Binder design against a molluscan reverse transcriptase RNase H-like domain

The target was a reverse transcriptase RNase H-like domain-containing protein from Mollusca, possibly a single domain of it.

Target sequence: MTKKGKPNRLEWSESAEHAFQSLKQALVKFPILKLPDIGQMFILQTDASNRGIGAVLLQHSGNEKLPVAYAGRKLKESEQNYATIEKECLAIIWAVSKFQRYLYGAEFLLETDHKPLIYLHQAKVNNARLMRWALSLQPYRFRLMSIKGKENVGADSLSRI

Starting minibinder sequence: ENINPAKMNDREAVSVLARAMSRFERFLRLFRAGAPESEIARPLQQSRYYAMIVEEWLERRAQ

Predicted complex (target, then binder):
């Protein structure tokens, strides 16, 4: 809402300053993407929240890991009722499918908590959905690197968008 | 797209900010819907571009 009596033309106000600072804080969560180098190993980070799933595809550039692509979405109503560990499984299988063109045919590094994959393989014998998820991962070759939430900030942040 | 922060007035800066915010909102809508990476990259890049213009303008005013 504009100030009472202001003309149609706008000026740089305290409200504009606040909006800009808020926008900058939001943009920090999405660093500039590097171009993918098909010859180098890809790193996939995934995470889930109560409301969404997120993934970041990265590659090394020197001593740094730089993002190549982002993906995420809100959870469907049925998915919001999944257990936390099932949401984490969903984030993995969804992200692998989303980035299939980068990840199929070569080994990649999966950086996420190891518990979802352990759970997936244990629970699939009694759950048709989890069995289908486990089967969807079979065509891919990856090494699991279990990382803690503080090291998975990008994927965690994207899951909460 | 010939925006020159050295020659912008307040109203033009607010307009560029509005563009940055509009592009970021488009990015969020597409991202939350699970849109392909190719569709989410452009509005995000455009938002950054406009935000950079506003930042340069603000830095100029501070001097």
């Amino acid at each position: 809402m504009t100030k009472k009596g202001k003309p149609n033309r706008l000026e740089w106000s305290e409200s504009a300053e606040h909006a800009f600072q808020s926008l900058k804080q939001a943009l920090v969560k999405f660093p500039i993407l590097k171009l993918p180098d098909i010859g180098q190993m890809f790193i996939l980070q995934t995470d889930a929240s109560n409301r969404g799933i997120g993934a970041v595809l990265l590659q090394h550039s020197g001593n740094e890991k730089l993002p190549v692509a982002y993906a995420g979405r809100k959870l469907k109503e049925s998915e919001q009722n999944y257990a936390t560990i099932e949401k984490e499984c969903l984030a993995i299988i969804w992200a692998v499918s989303k980035f299939q063109r980068y990840l199929y045919g070569a080994e990649f590094l999966l950086e996420t908590d190891h518990k979802p994959l352990i759970y997936l393989h244990q629970a699939k014998v009694n759950n048709a959905r989890l069995m289908r998820w486990a089967l969807s991962l079979q065509p891919y070759r990856f090494r699991l690197m279990s990382i803690k939430g503080k090291e998975n900030v990008g994927a965690d942040s994207l899951s909460r968008i | 797209e010939n925006i020159n922060p050295a020659k912008m007035n307040d109203r033009e800066a607010v307009s560029v900010l509005a563009r940055a915010m509009s592009r970021f909102e488009r990015f969020l809508r597409l991202f939350r819907a699970g849109a392909p990476e190719s569709e989410i990259a452009r509005p995000l890049q455009q938002s950054r571009y406009y935000a950079m213009i506003v930042e340069e303008w603000l830095e100029r005013r501070a001097q």

All structures and binding effects described here were predicted by computation, and none was measured in a laboratory.

1. The first candidate carried L17D, and the modelled interface deteriorated sharply. In the parent, here the starting design, Leu17 of the binder's first helix lay against the target's Trp12, Ala16 and Phe20. With aspartate, the binder could not be placed reliably. Burying a carboxylate among these nonpolar groups would cost it its water and offer little in return, which probably explains the loss.

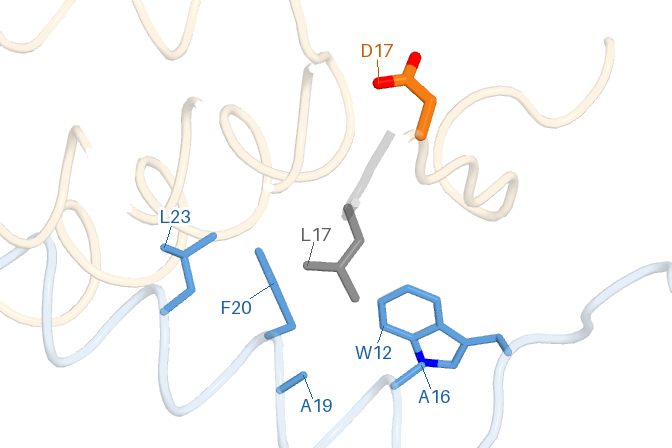
L17D laid onto the parent's pose near target Trp12, Ala16 and Phe20, with the old side chain gray, the new one orange and target residues blue. In every panel, a dashed line is a polar contact in that particular model; the text follows the consensus of the predictions, so the two can differ.

2. With G34E, the candidate was predicted to bind far more weakly. Gly34, in the loop between the binder's helices, had hydrogen-bonded through its backbone to target Lys98. Glutamate rested against target Arg73 instead, while binder Arg32 lost its hydrogen bonds to the backbones of target Lys74 and Ile161. The added side chain seems to have displaced a closely fitted loop.

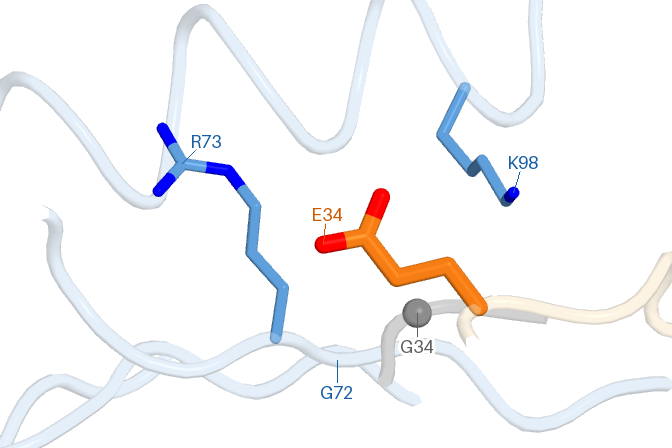
G34E with target Gly72, Arg73 and Lys98.

3. F24M/F31L/R32F, all in the first helix, was inferior by the score. Met24 kept the target's Leu23, Ala26 and Leu27 but lost Phe30. Leu31 reached target Tyr70 while giving up Gly72 and Ile161. Phe32 lay against target Gly72, Arg73, Leu158 and Ile161, without arginine's hydrogen bonds. New packing elsewhere, including binder Phe27 on target Tyr70, apparently did not compensate, though no single change could be blamed.

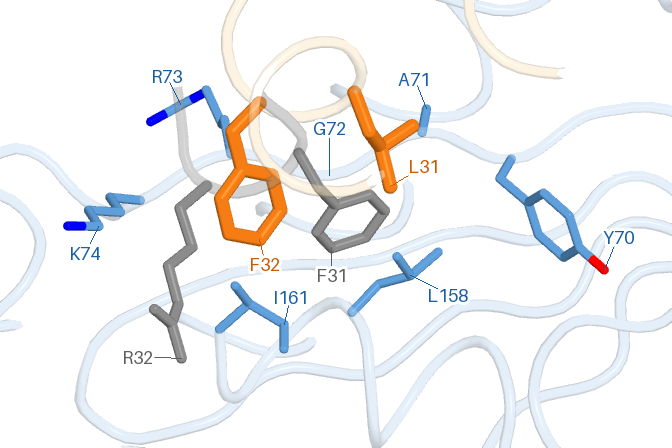
F31L and R32F with target Tyr70 to Lys74, Leu158 and Ile161.

4. F31H made the modelled interface much worse. The binder's Phe31 had covered Ala71 and Gly72 on a target strand, along with Leu158 and Ile161 at the target's C-terminus. The histidine candidate had no dependable docking arrangement. Histidine preserves a ring, but its polar nitrogens need partners that this largely nonpolar patch may not supply.

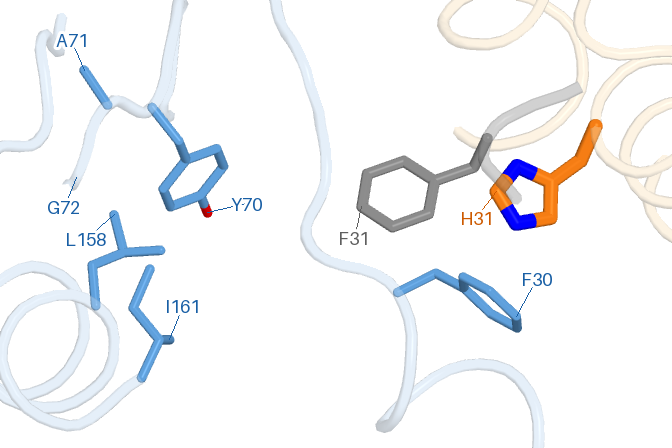
F31H with target Ala71, Gly72, Leu158 and Ile161.

5. M21A improved the modelled interface and became the parent. Met21, on the first helix, had leaned on target Ala19, whereas alanine only grazed target Leu23. Farther away, binder Glu37 gained contact with target Phe99. Removing bulk may have let the binder settle more comfortably, although the local contacts alone did not explain the gain.

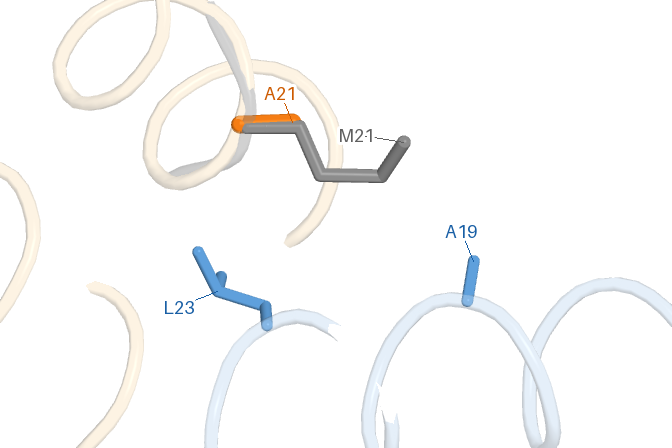
M21A with target Ala19 and Leu23.

6. Predicted binding was much weaker for A20S/P36L/E55F. Binder positions 20 and 36 remained marginal, the former near target Leu23 and the latter near Lys98 and now Arg101. In the second helix, Glu55 had packed against target Phe20 and formed a salt bridge with Lys24, but phenylalanine merely brushed Phe20. The missing salt bridge was a plausible cause, though losing the loop proline could also have mattered.

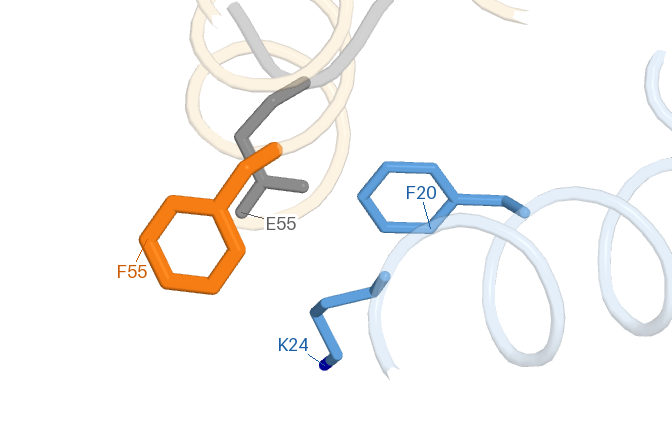
E55F with target Phe20 and Lys24.

7. The R48I candidate was far inferior by the score. Arg48, on the second helix, had hydrogen-bonded to the backbone of target Phe30 and rested on Ile32. Isoleucine left the binding geometry uncertain. It is shorter and has no side-chain hydrogen-bond donor, suggesting that this target loop needed arginine's reach and polar tip.

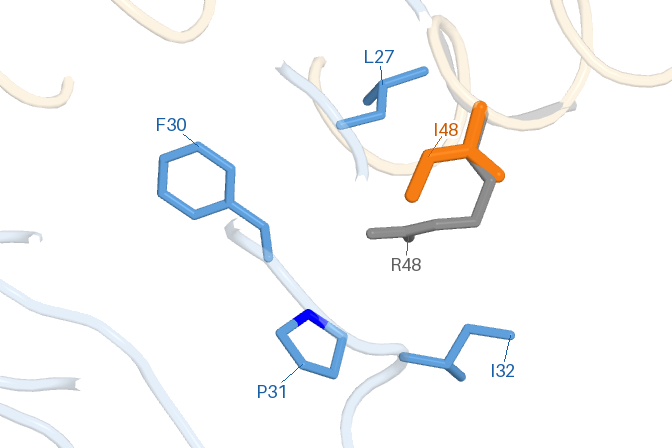
R48I laid onto the parent's pose near target Phe30, Pro31 and Ile32.

8. A21H was predicted to bind more weakly than the parent. Like alanine, histidine scarcely met target Leu23, but the second helix lost packing: binder Glu37 left target Ala69, and Ile40 and Leu44 left target Tyr70. Since methionine had also done worse than alanine, bulk at position 21 may have disturbed the seating of the whole binder.

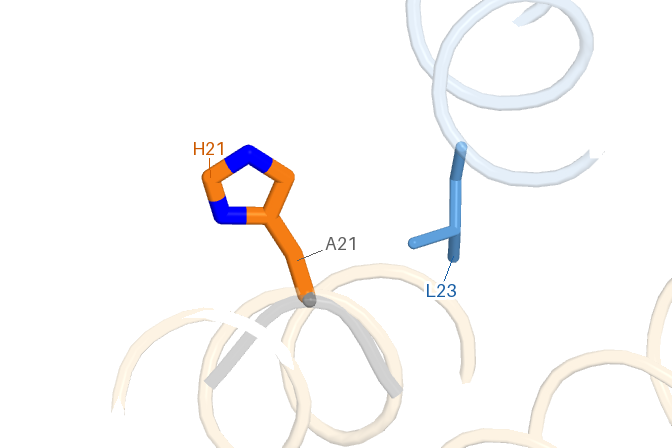
A21H with target Leu23.

9. L28K was superior by the score and was carried forward. Leu28, on the first helix, had hardly reached target Ile161, whereas lysine packed against it. Lysine's long, flexible hydrocarbon stem can touch a nonpolar neighbor while its charge stays in water. The nearby C-terminal carboxylate might also have favored it, but no salt bridge was seen.

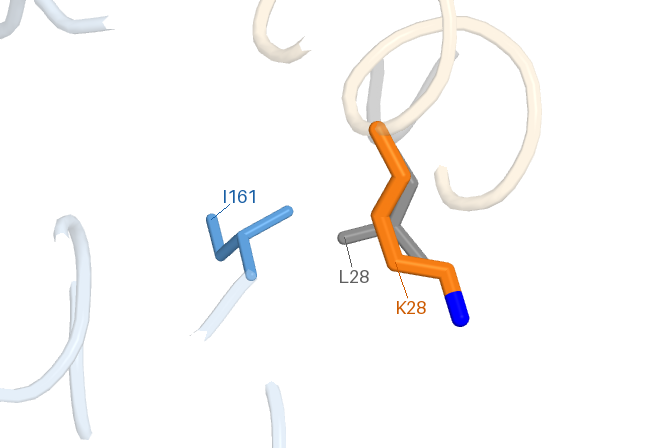
L28K with target Ile161.

10. Under G34A/S47T/R48P, the modelled interface deteriorated severely, and no credible complex emerged. In the parent, Gly34 had bonded to target Lys98, Ser47 had skimmed target Leu23 and Leu27, and Arg48 had bonded to the backbones of target Leu27 and Phe30. Proline removes that polar tip and tends to break helices, while alanine restricts a glycine loop. Either could have contributed.

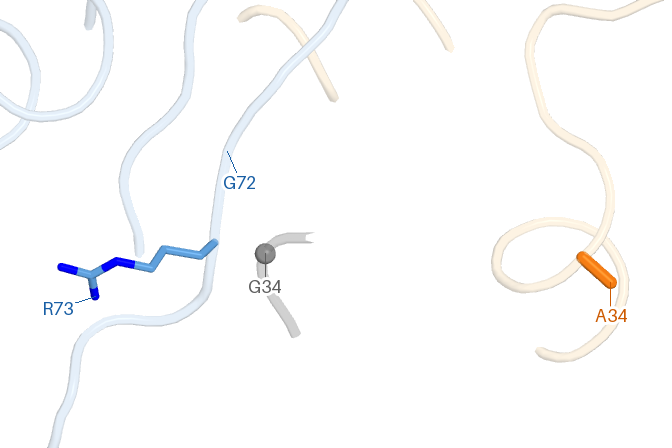
G34A laid onto the parent's pose near target Gly72 and Arg73.

11. R11L lowered the predicted binding strength. Both arginine and leucine, early in the first helix, lay against target Leu10, so the contacts did not account for the result. A more hydrophobic side chain brought no advantage merely because its neighbor was hydrophobic.

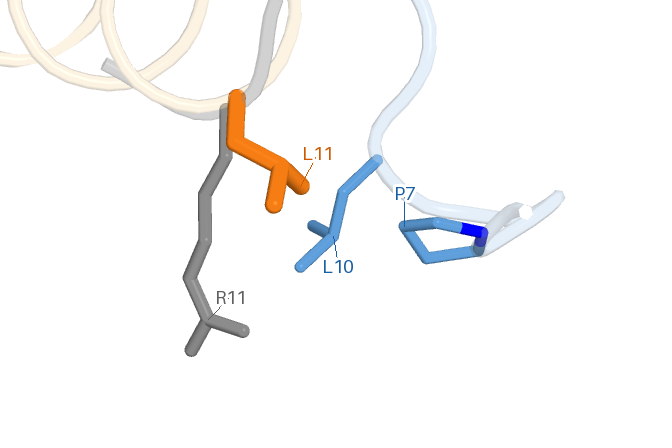
R11L with target Pro7 and Leu10.

12. The candidate with L44A was predicted to bind much more weakly. Leu44, on the second helix, had spanned the target's Phe30 and Tyr70, and without it the model found no trustworthy placement. Alanine was probably too short to fill the space by these rings. The trimming that helped at position 21 did not suit this site.

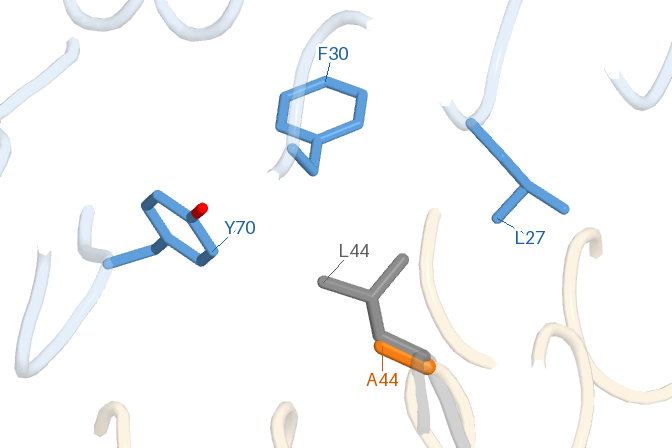
L44A laid onto the parent's pose near target Leu27, Phe30 and Tyr70.

13. V54R caused a large deterioration in the modelled interface. Val54, late in the second helix, had nestled against target Trp12 and Phe20. With arginine, the binder's position was unresolved. A long, charged side chain likely fitted poorly in this aromatic patch, particularly with the target's positive Lys24 nearby.

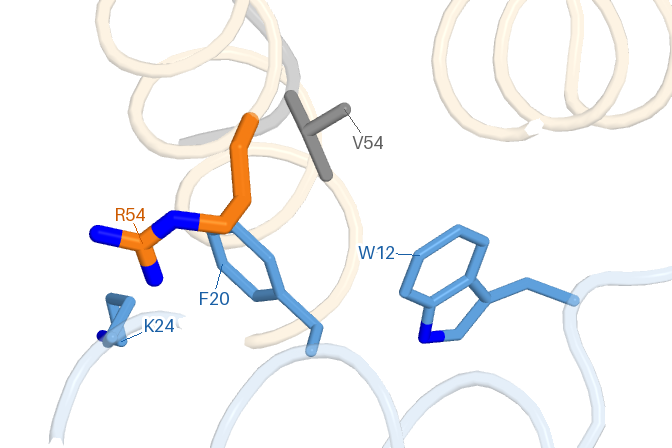
V54R laid onto the parent's pose near target Trp12, Phe20 and Lys24.

14. By the score, R11K/R32W/I40L was greatly inferior. The binder's Lys11 still met target Leu10, and Leu40 still met target Tyr70. Trp32 kept the backbone-to-backbone bond with target Lys74 and spread over Arg51, Gly52, Arg73, Lys74 and Ile161, but lost arginine's hydrogen bond to the Ile161 backbone. That bond may have been worth more than the broader packing, though the changes were not separated.

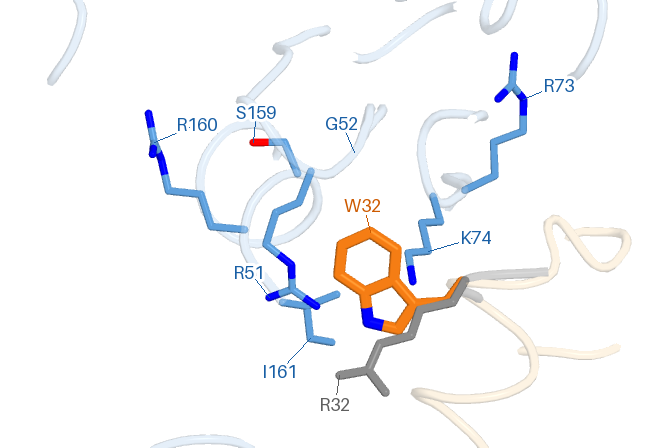
R32W with target Arg51, Gly52, Arg73, Lys74 and Ile161.

15. D10E/F31V/A41Y was predicted to bind more tightly and became the parent. Glu10 preserved aspartate's packing on target Glu11 and Trp12 and its bond to the Trp12 backbone. Val31 gave up target Ala71 but retained Gly72, Leu158 and Ile161. On the second helix, Ala41 had barely reached target Leu33, whereas tyrosine packed against Leu33 and Tyr70 and hydrogen-bonded to the Leu33 backbone. These were the clearest new interactions, but the credit belonged to the combination.

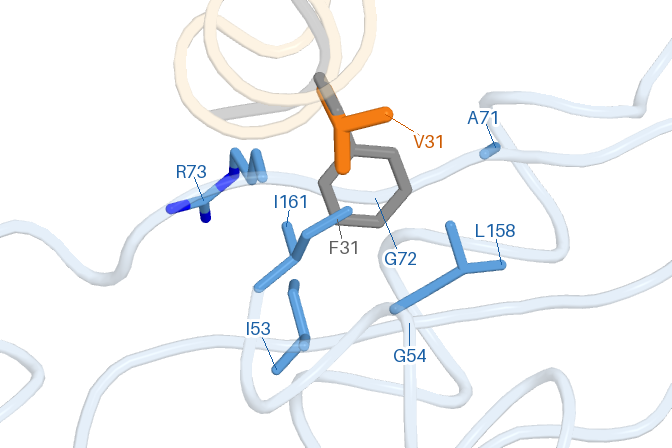
F31V with target Ala71, Gly72, Leu158 and Ile161.

16. With Y41R, the modelled interface deteriorated. Arginine touched target Leu33 and Leu35 but lost tyrosine's backbone hydrogen bond and its packing on Tyr70. Contacts shifted elsewhere too: binder Phe27 moved from target Ile161 to Tyr70, and Val31 left target Gly72 and Leu158. A rigid ring tipped with a hydroxyl appeared to suit this site better than a flexible cation.

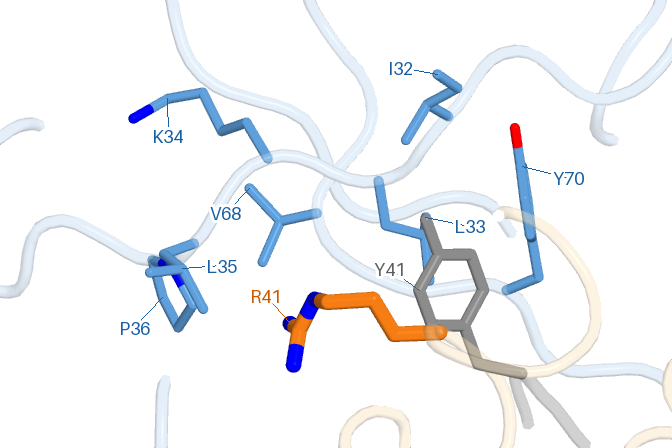
Y41R with target Leu33, Leu35 and Tyr70.

17. A13M/F24M/R48W fell far below the parent by the score and yielded no convincing bound structure. Binder Ala13 had been at the fringe of target Trp12, Phe24 had covered target Leu23, Ala26, Leu27 and Phe30, and Arg48 had bonded to the Phe30 backbone. The result agreed with the earlier losses on replacing Arg48, although either methionine could have added to it.

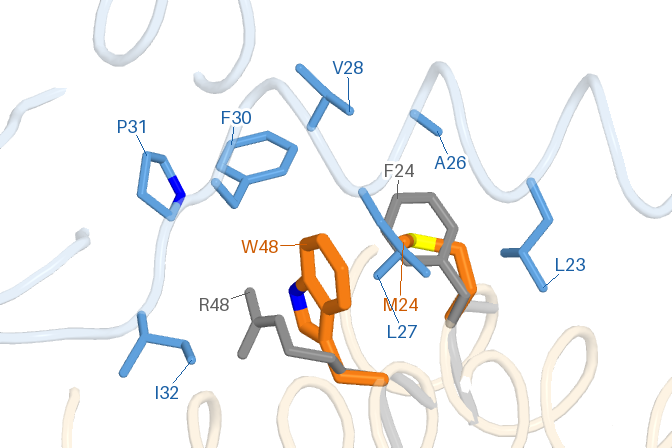
F24M and R48W laid onto the parent's pose near target Leu23, Leu27, Phe30 and Ile32.

18. A13V left predicted binding essentially unchanged, so the parent was kept. Valine, on the first helix, packed against target Trp12, which alanine had only grazed, while binder Glu37 lost contact with target Ala69. Extra packing at this edge seemed to offer little net benefit.

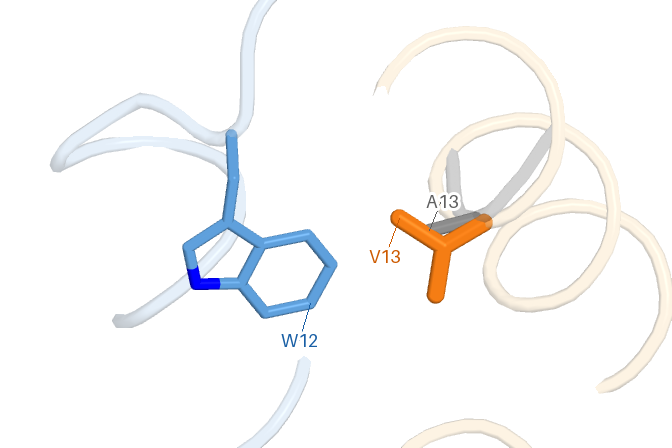
A13V with target Trp12.

19. V14L was about level with the parent by the score and was not adopted. Leucine kept valine's contacts with target Glu11 and Trp12 and added Leu10, while binder Glu37 again lost target Ala69. This first-helix position apparently accepted either aliphatic side chain.

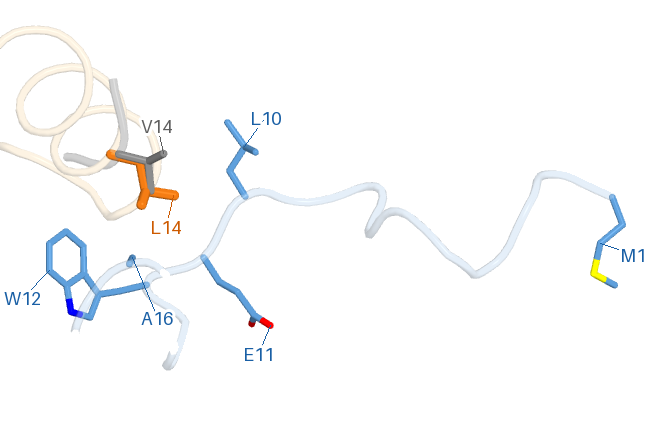
V14L with target Leu10, Glu11 and Trp12.

The best design was candidate 15, which carried D10E/M21A/L28K/F31V/A41Y relative to the start. It was predicted to bind far more tightly than the starting design, with a confidently modelled interface.

Final sequence: ENINPAKMNEREAVSVLARAASRFERFKRLVRAGAPESEIYRPLQQSRYYAMIVEEWLERRAQ

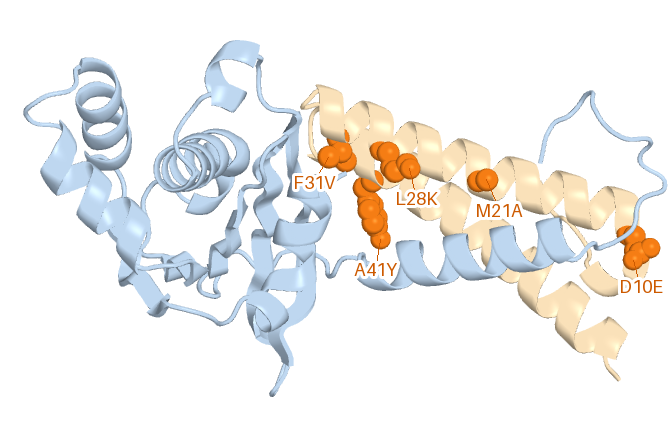
The final complex, with the target pale blue, the binder pale orange and the side chains that differ from the start as orange spheres.

For this target, the predictions favored nonpolar side chains on its aromatic patches: binder Leu17 and Val54 against Trp12 and Phe20, and Leu44 against Phe30 and Tyr70. Binder Phe24 covered target Leu23 to Phe30, though it was never changed alone. Position 31 was best kept nonpolar against target Leu158 and Ile161, with valine sufficient in the final combination. A small residue was favored at 21, and lysine at 28 beside target Ile161.

The predictions also favored polar groups that reached the target's backbone, namely binder Arg48 to Phe30, Tyr41 to Leu33 and, less certainly, Arg32 to Ile161. Gly34 suited the binder's loop beside target Lys98, and Arg11 did better than leucine. The best design retained salt bridges from binder Glu55 to target Lys24 and from Glu37 to target Arg101, neither tested in isolation. The changes to avoid, by these predictions, were charge at 17 or 54, histidine at 31, bulk at 21, glutamate at 34, truncation of Leu44 and replacement of Arg48. Modest enlargement at 13 or 14 brought no predicted gain.